# Antibody Fv design against the thiamine biosynthesis protein ThiS

Target, ThiS from Thermodesulfobacteriota: MDIICNGEQKNISPLTTLQDLALTLGLNPRGIVAELNGKIVEHGSFAEHTLREGDRVELIRFVGGG

Starting Fv (chains H: and L:, each numbered sequentially; unprefixed residues are the target's): VH: EVQLVESGGGLVQPGGSLRLSCAASGFTIENKDIHWVRQAPGKGLEWVARIYPEVSYARYADSVKGRFTISADTSKNTAYLQMNSLRAEDTAVYYCAKEVVSRKLLGFDVWGQGTLVTVSS VL: DIQMTQSPSSLSASVGDRVTITCRASQDLYDGNNNDLAWYQQKPGKAPKLLIYWASRLQSGVPSRFSGSGSGTDFTLTISSLQPEDFATYYCQQLYDMPRTFGQGTKVEIK

Predicted structure:
């Protein structure tokens, strides 16, 4: 299925969570903030958000050393 | 008690600048969505900008992009709106508001009292 | 951007009347769990106040005469028996996506 991640189309497997996506991209889920379809997702809940066809995700790293 | 208080409004000439402040108490802004919403005299509500302070993640309305900058100082628990190149159509009451995004609620649940910005020659 | 259109723009009503305000979104606001639509009340010289979220959930401290209904693109705010303190302007807002957008407002005036 296809999503938009940081402005780019990305094909992912069904049942992929925000946590899975972050790890696949080599990111520490605790070192980023995610905006899913215009809403900020708190760090502790990434695994609770299963991605769907057409979802828009912005992954934002902590600025200033992280 | 949870509260937001805006300050910094006033009269400025076209092309001028102002900086608005939004001081929070009763909660910490670092991990909250903070928005600016404006209301021109006799008009409806218009969203202006948002910041998520933890990562300085900001979004802007097209009408203000390139002229306004939203920022936050988490040590002062305060968000700011720097307004440059002001135009007559920026005249409005400016509100700051906190958005809740949770399993229990979605909405702008806390609003400040507003601060008036008048842009006039 | 998602456009929000309210109807009517204004209305006149008497205390005790049932008042219905509608809001139409330019696209579906269902996020897979909830309809991401809120209603606000604003009295002159005051900030907006959250009344209803997720289209139909009543915010704490809001009188039960207020109710919300609808789904997808069509939503309704109802005041079952209008009280003197309910004369105000009402706004819908979508929170489905950025930018968050508001309807143009509905002014409820005394007849």

Binding was never measured; all structures and effects here came from a prediction model.

## CDR-H2 and the loops facing K39

With E to L at position H:54, predicted binding persisted about unchanged. This CDR-H2 glutamate had hydrogen-bonded to H43 and rested against F62. Leucine kept only the F62 contact, so the hydrogen bond seemed dispensable. The starting design remained the incumbent.

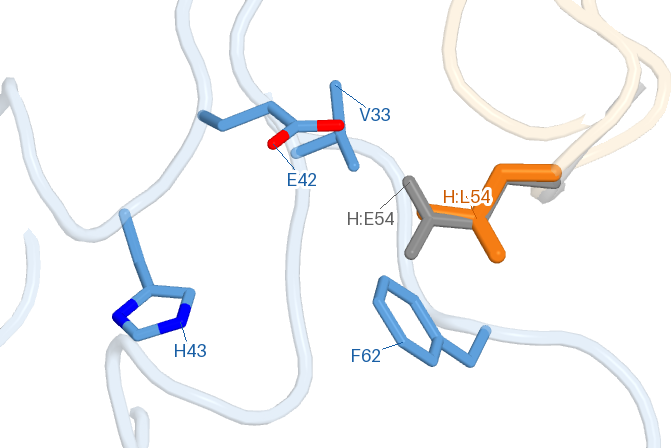
E to L at H:54 near V33, E42, H43 and F62, with the old side chain gray, the new one orange and target residues blue. Only one of the repeated predictions is pictured each time, with dashes for its possible hydrogen bonds; the text follows the consensus of the predictions, so the two can differ.

After L to D at position H:106, computed affinity was about the same. In CDR-H3, a nonpolar contact with K39 became a salt bridge. L:D36 also settled against K39, while H:V101 and the L:Y96 backbone let go of it. Gains and losses may have cancelled, and the replacement was set aside.

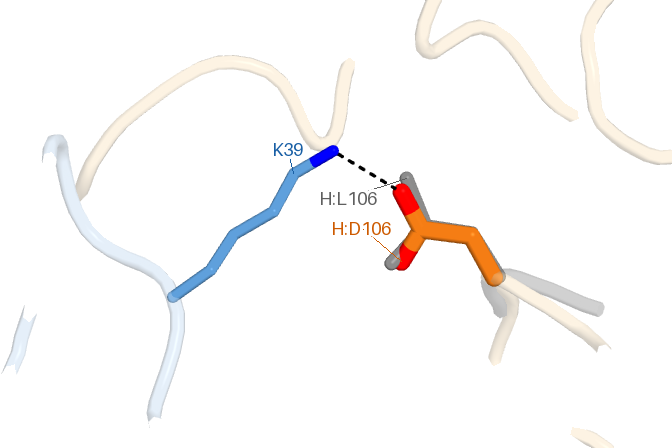
L to D at H:106, with K39.

Y to K at position H:52 was predicted to be strongly affinity-reducing. The CDR-H2 ring had lain against V33 and I40, and the mutant could not be placed reliably on the target. A flexible, charged lysine was probably a poor cover for these hydrophobic strand residues.

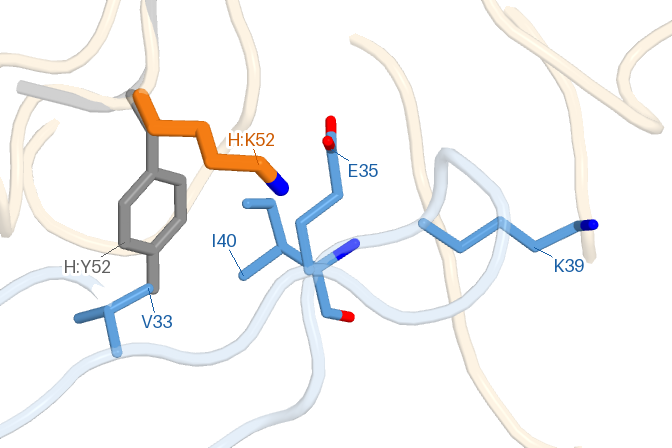
Y to K at H:52, laid onto the earlier design's pose, with V33, E35, K39 and I40.

Relative to the incumbent, L to V at position L:95 gave a roughly equivalent binder in the model. This CDR-L3 residue hydrogen-bonded to K39 through its backbone, which valine did too, although H:L106 lost its K39 contact. Leucine was retained.

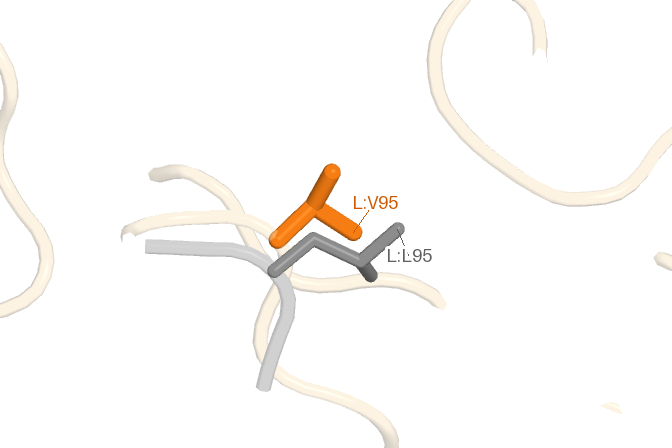
L to V at L:95, with no target residue close enough to draw.

## CDR-H3 and its surroundings

The computed verdict on L to E at position H:105 was improved binding, and this mutant became the incumbent. Neither side chain touched the target consistently, so the effect was probably indirect, perhaps a shift of CDR-H3. H:V101 moved from K39 to I40 and E42, and H:R103 reached the helical S45. H:L106 loosened from K39, and H:Y57 left I40.

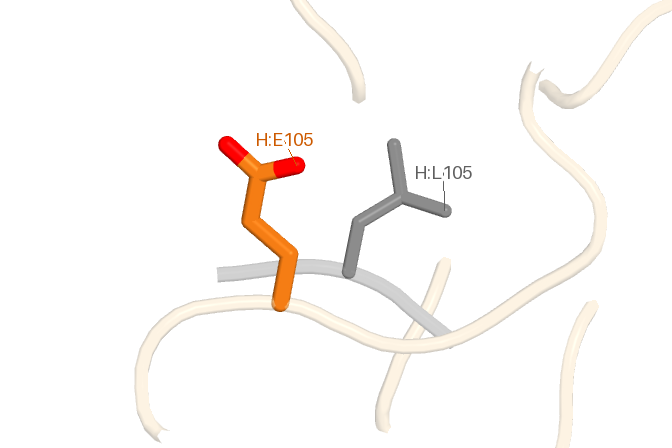
L to E at H:105, with no target residue close enough to draw.

When E to L at H:54, L to D at H:106 and F to M at H:108 were applied together, predicted binding strengthened, and all were carried into the new incumbent. H:L54 again kept F62 and gave up H43, while H:D106 turned a marginal K39 contact into a salt bridge. H:108 made no lasting target contact before or after.

Elsewhere, H:Y52 gained a hydrogen bond to E42, the L:Y30 backbone bonded to R52, and L:D36 leaned on K39, which lost its bond to the L:L95 backbone. The first two replacements had been neutral singly in the starting design and the third was never tested alone, so none could be credited individually.

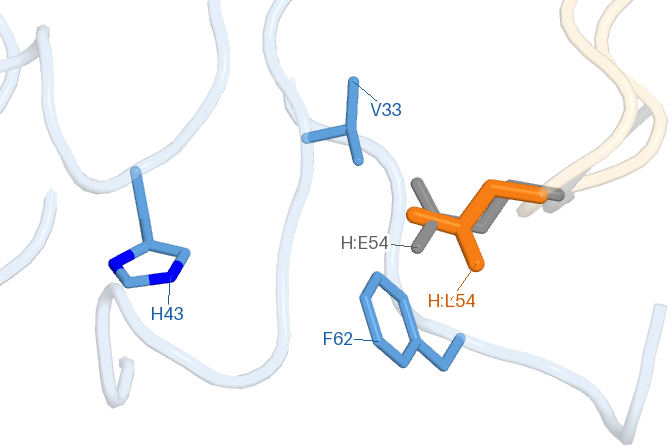
E to L at H:54, with V33, H43 and F62.

## CDR-L1, CDR-L3 and CDR-H2

After Y to I at position L:30, modelled affinity was much lower. This CDR-L1 position lost its backbone hydrogen bond to R52, and L:D31 exchanged its own for a salt bridge. L:Y96 came away from N37 and G38, while H:D33 gained contact with I40. The β-branched isoleucine may have disturbed a loop shape that the tyrosine supported.

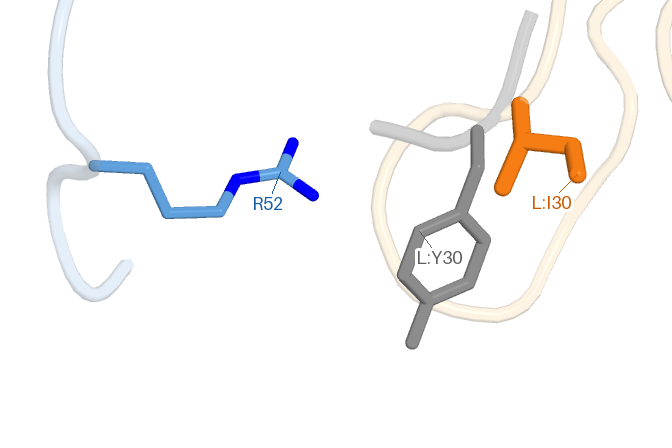
Y to I at L:30, with R52.

The combination of V to I at H:55, R to N at H:59 and Y to E at L:96 was annotated as strongly affinity-reducing in the prediction. H:I55 kept valine's contacts with V33, I60 and F62. The short, neutral H:N59 only grazed E35, where arginine had formed a salt bridge. L:E96 gained a salt bridge and a backbone hydrogen bond to R56 but abandoned the N37 contact and the backbone pairing with G38. H:V101 also left E42. The losses at E35 and the N37–G38 loop were plausible causes, though not separable.

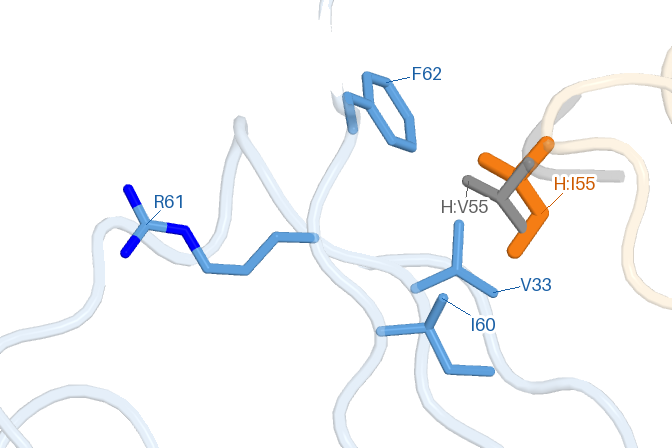
V to I at H:55, with V33, I60, R61 and F62.

Compared with the incumbent, Y to N at H:52, L to F at H:54 and G to S at L:32 made a far poorer predicted binder. No dependable complex emerged, leaving the new contacts unknown. Previously H:Y52 had covered V33 and I40 and bonded to E42, H:L54 had met F62, and L:G32 had brushed R52. The earlier lysine result made loss of the tyrosine a suspect, but the other replacements could have contributed.

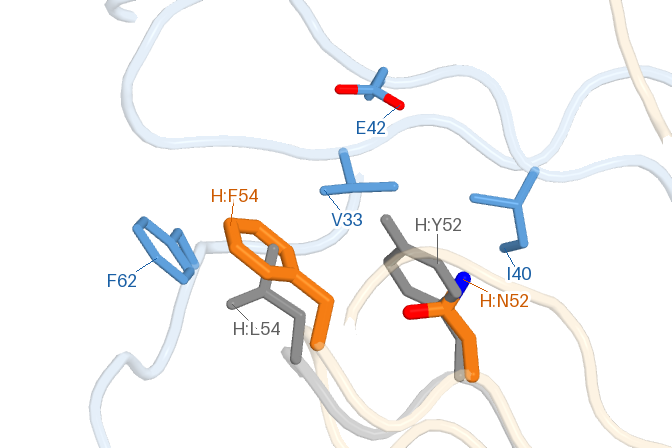
Y to N at H:52 and L to F at H:54, with V33, I40, E42 and F62.

For Y to H at L:30, G to L at L:32 and L to I at L:95, the model's verdict was greatly reduced binding. Histidine, like isoleucine before it, lost the L:30 backbone bond to R52, suggesting that a ring alone was insufficient. L:L32 stayed at the fringe of R52, and L:I95 restored a backbone bond to K39. H:R50 lost its hold on G38 and I40, and H:V101 left I40, so the disturbance extended to the heavy chain.

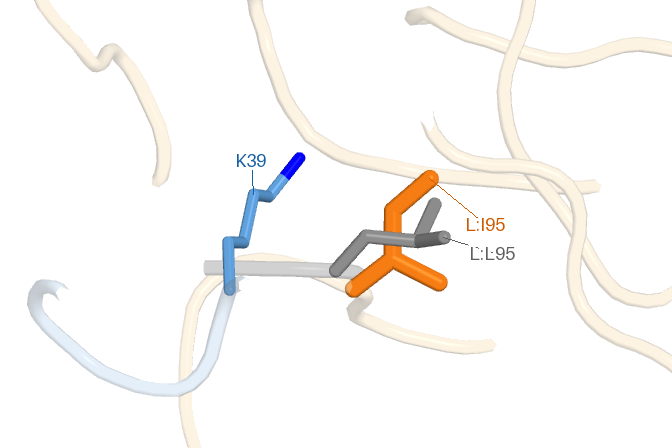
L to I at L:95, with K39.

With P to L at H:53, Y to R at H:57 and R to N at L:100, binding was expected to weaken sharply. H:53 had no persistent target contact either way, though proline may have shaped CDR-H2. H:R57 still lay against E35 and I60, and replaced tyrosine's hydrogen bond to E35 with salt bridges to E35 and E58. L:N100 lost arginine's bond to the G38 backbone.

Further salt bridges joined H:E99 to K39 and L:D28 to R52, and L:Y30 leaned on R52. However, H:R103 left E48 and L:D31 lost its backbone bond to R52. The added charge pairs apparently could not offset the other changes.

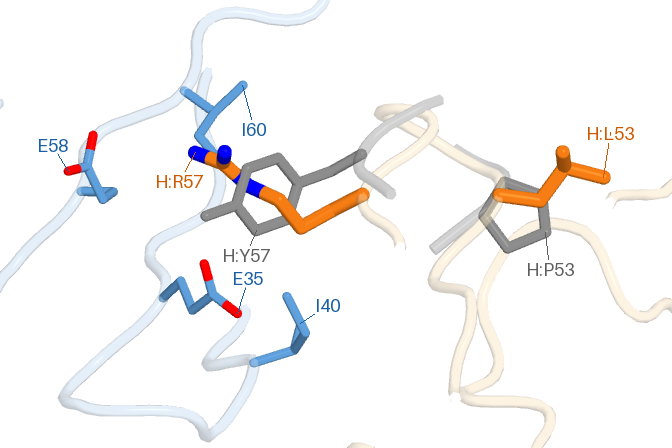
Y to R at H:57 and P to L at H:53, with E35, I40, E58 and I60.

## Around G38, K39 and I40

After L to S at position L:95, predicted affinity was about the same, and the incumbent stood. Serine hydrogen-bonded to K39, which leucine had only skimmed. Together with the valine result, this suggested that a large side chain was unnecessary here.

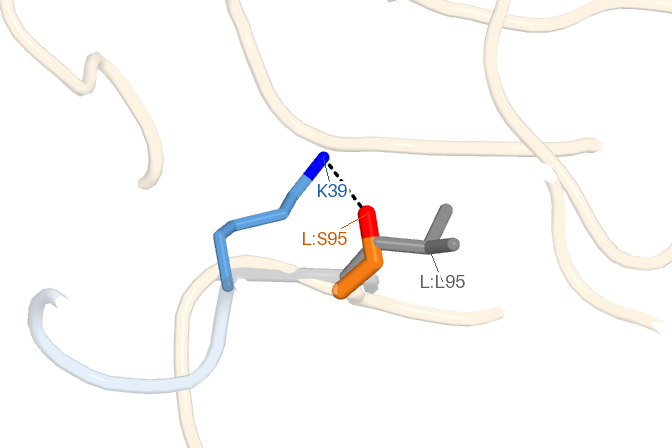
L to S at L:95, with K39.

The computed annotation for L to P at H:54, Y to M at L:96 and R to Y at L:100 was strongly affinity-reducing. The mutant had no trustworthy placement on ThiS. The original residues had engaged F62, the N37–G38 loop and the G38 backbone, respectively. Proline could have strained CDR-H2, or the CDR-L3 replacements could have released G38; the mutant did not distinguish these explanations.

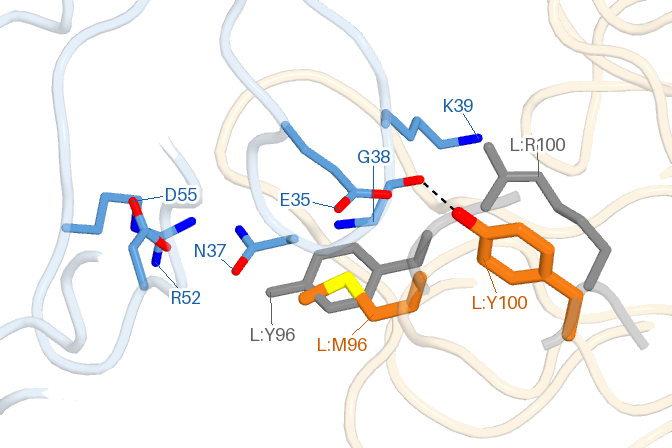
Y to M at L:96 and R to Y at L:100, with E35, N37, G38, K39, R52 and D55.

Against the incumbent, D to N at position H:33 gave a comparable predicted binder and was not kept. The neutral amide in CDR-H1 sat against I40, which aspartate had scarcely reached, but H:V101 lost I40 in what looked like an even trade.

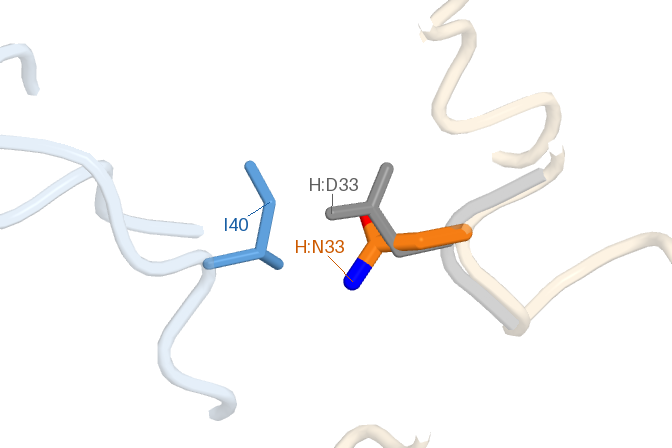
D to N at H:33, with I40.

The predicted verdict on D to L at H:33, D to L at H:106 and L to N at L:95 was much weaker binding. H:L33 and L:N95 remained marginal to I40 and K39, respectively, while H:L106 lost the K39 salt bridge. H:E105 and L:D31 engaged K39 instead, and H:E105 bonded to the I40 backbone. Contacts from H:R50 to I40, H:R103 to E48 and L:Y30 to R52 disappeared. Since leucine and aspartate at H:106 had been equivalent in the starting design, the lost bridge was an uncertain explanation.

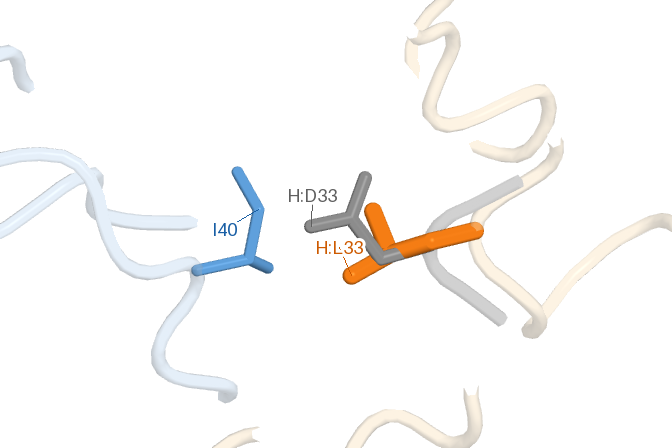
D to L at H:33, with I40.

## The whole interface

The best design carried E to L at H:54, L to E at H:105, L to D at H:106 and F to M at H:108. It had a confidently modelled interface and was predicted to bind far better than the start.

Its sequence: VH: EVQLVESGGGLVQPGGSLRLSCAASGFTIENKDIHWVRQAPGKGLEWVARIYPLVSYARYADSVKGRFTISADTSKNTAYLQMNSLRAEDTAVYYCAKEVVSRKEDGMDVWGQGTLVTVSS VL: DIQMTQSPSSLSASVGDRVTITCRASQDLYDGNNNDLAWYQQKPGKAPKLLIYWASRLQSGVPSRFSGSGSGTDFTLTISSLQPEDFATYYCQQLYDMPRTFGQGTKVEIK

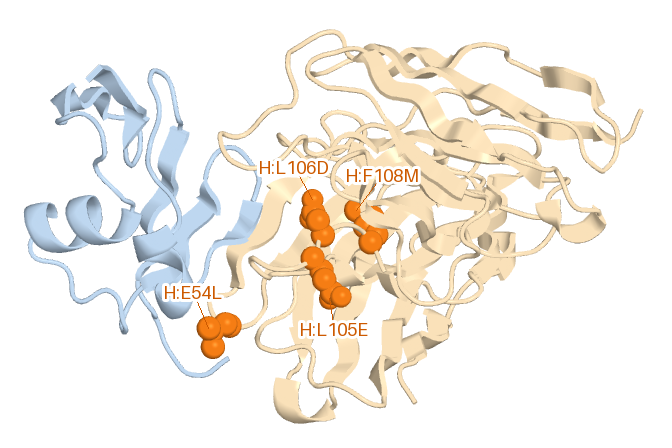
The final complex, with the target pale blue, the binder pale orange and side chains differing from the start as orange spheres.

The predictions favored hydrophobic cover over V33, I40, I60 and F62, supplied by H:Y52, H:L54, H:V55, H:Y57 and H:V101. Arginines at H:50 and H:59 paired with E35, and H:R103 with E48, while aspartates at H:106 and L:97 met K39 and R56. Backbone hydrogen bonds tied L:Y96 to G38, and L:Y30 and L:D31 to R52; H:R50 and L:R100 also held the G38 backbone. Glutamate was preferred to leucine at H:105 despite having no steady contact.

Modest changes were tolerated singly at H:33, H:54 and L:95. The clearest things to avoid were replacing H:Y52 or L:Y30. Combinations that gave up the E35 or G38 anchors also fared badly in the model, even when they added salt bridges.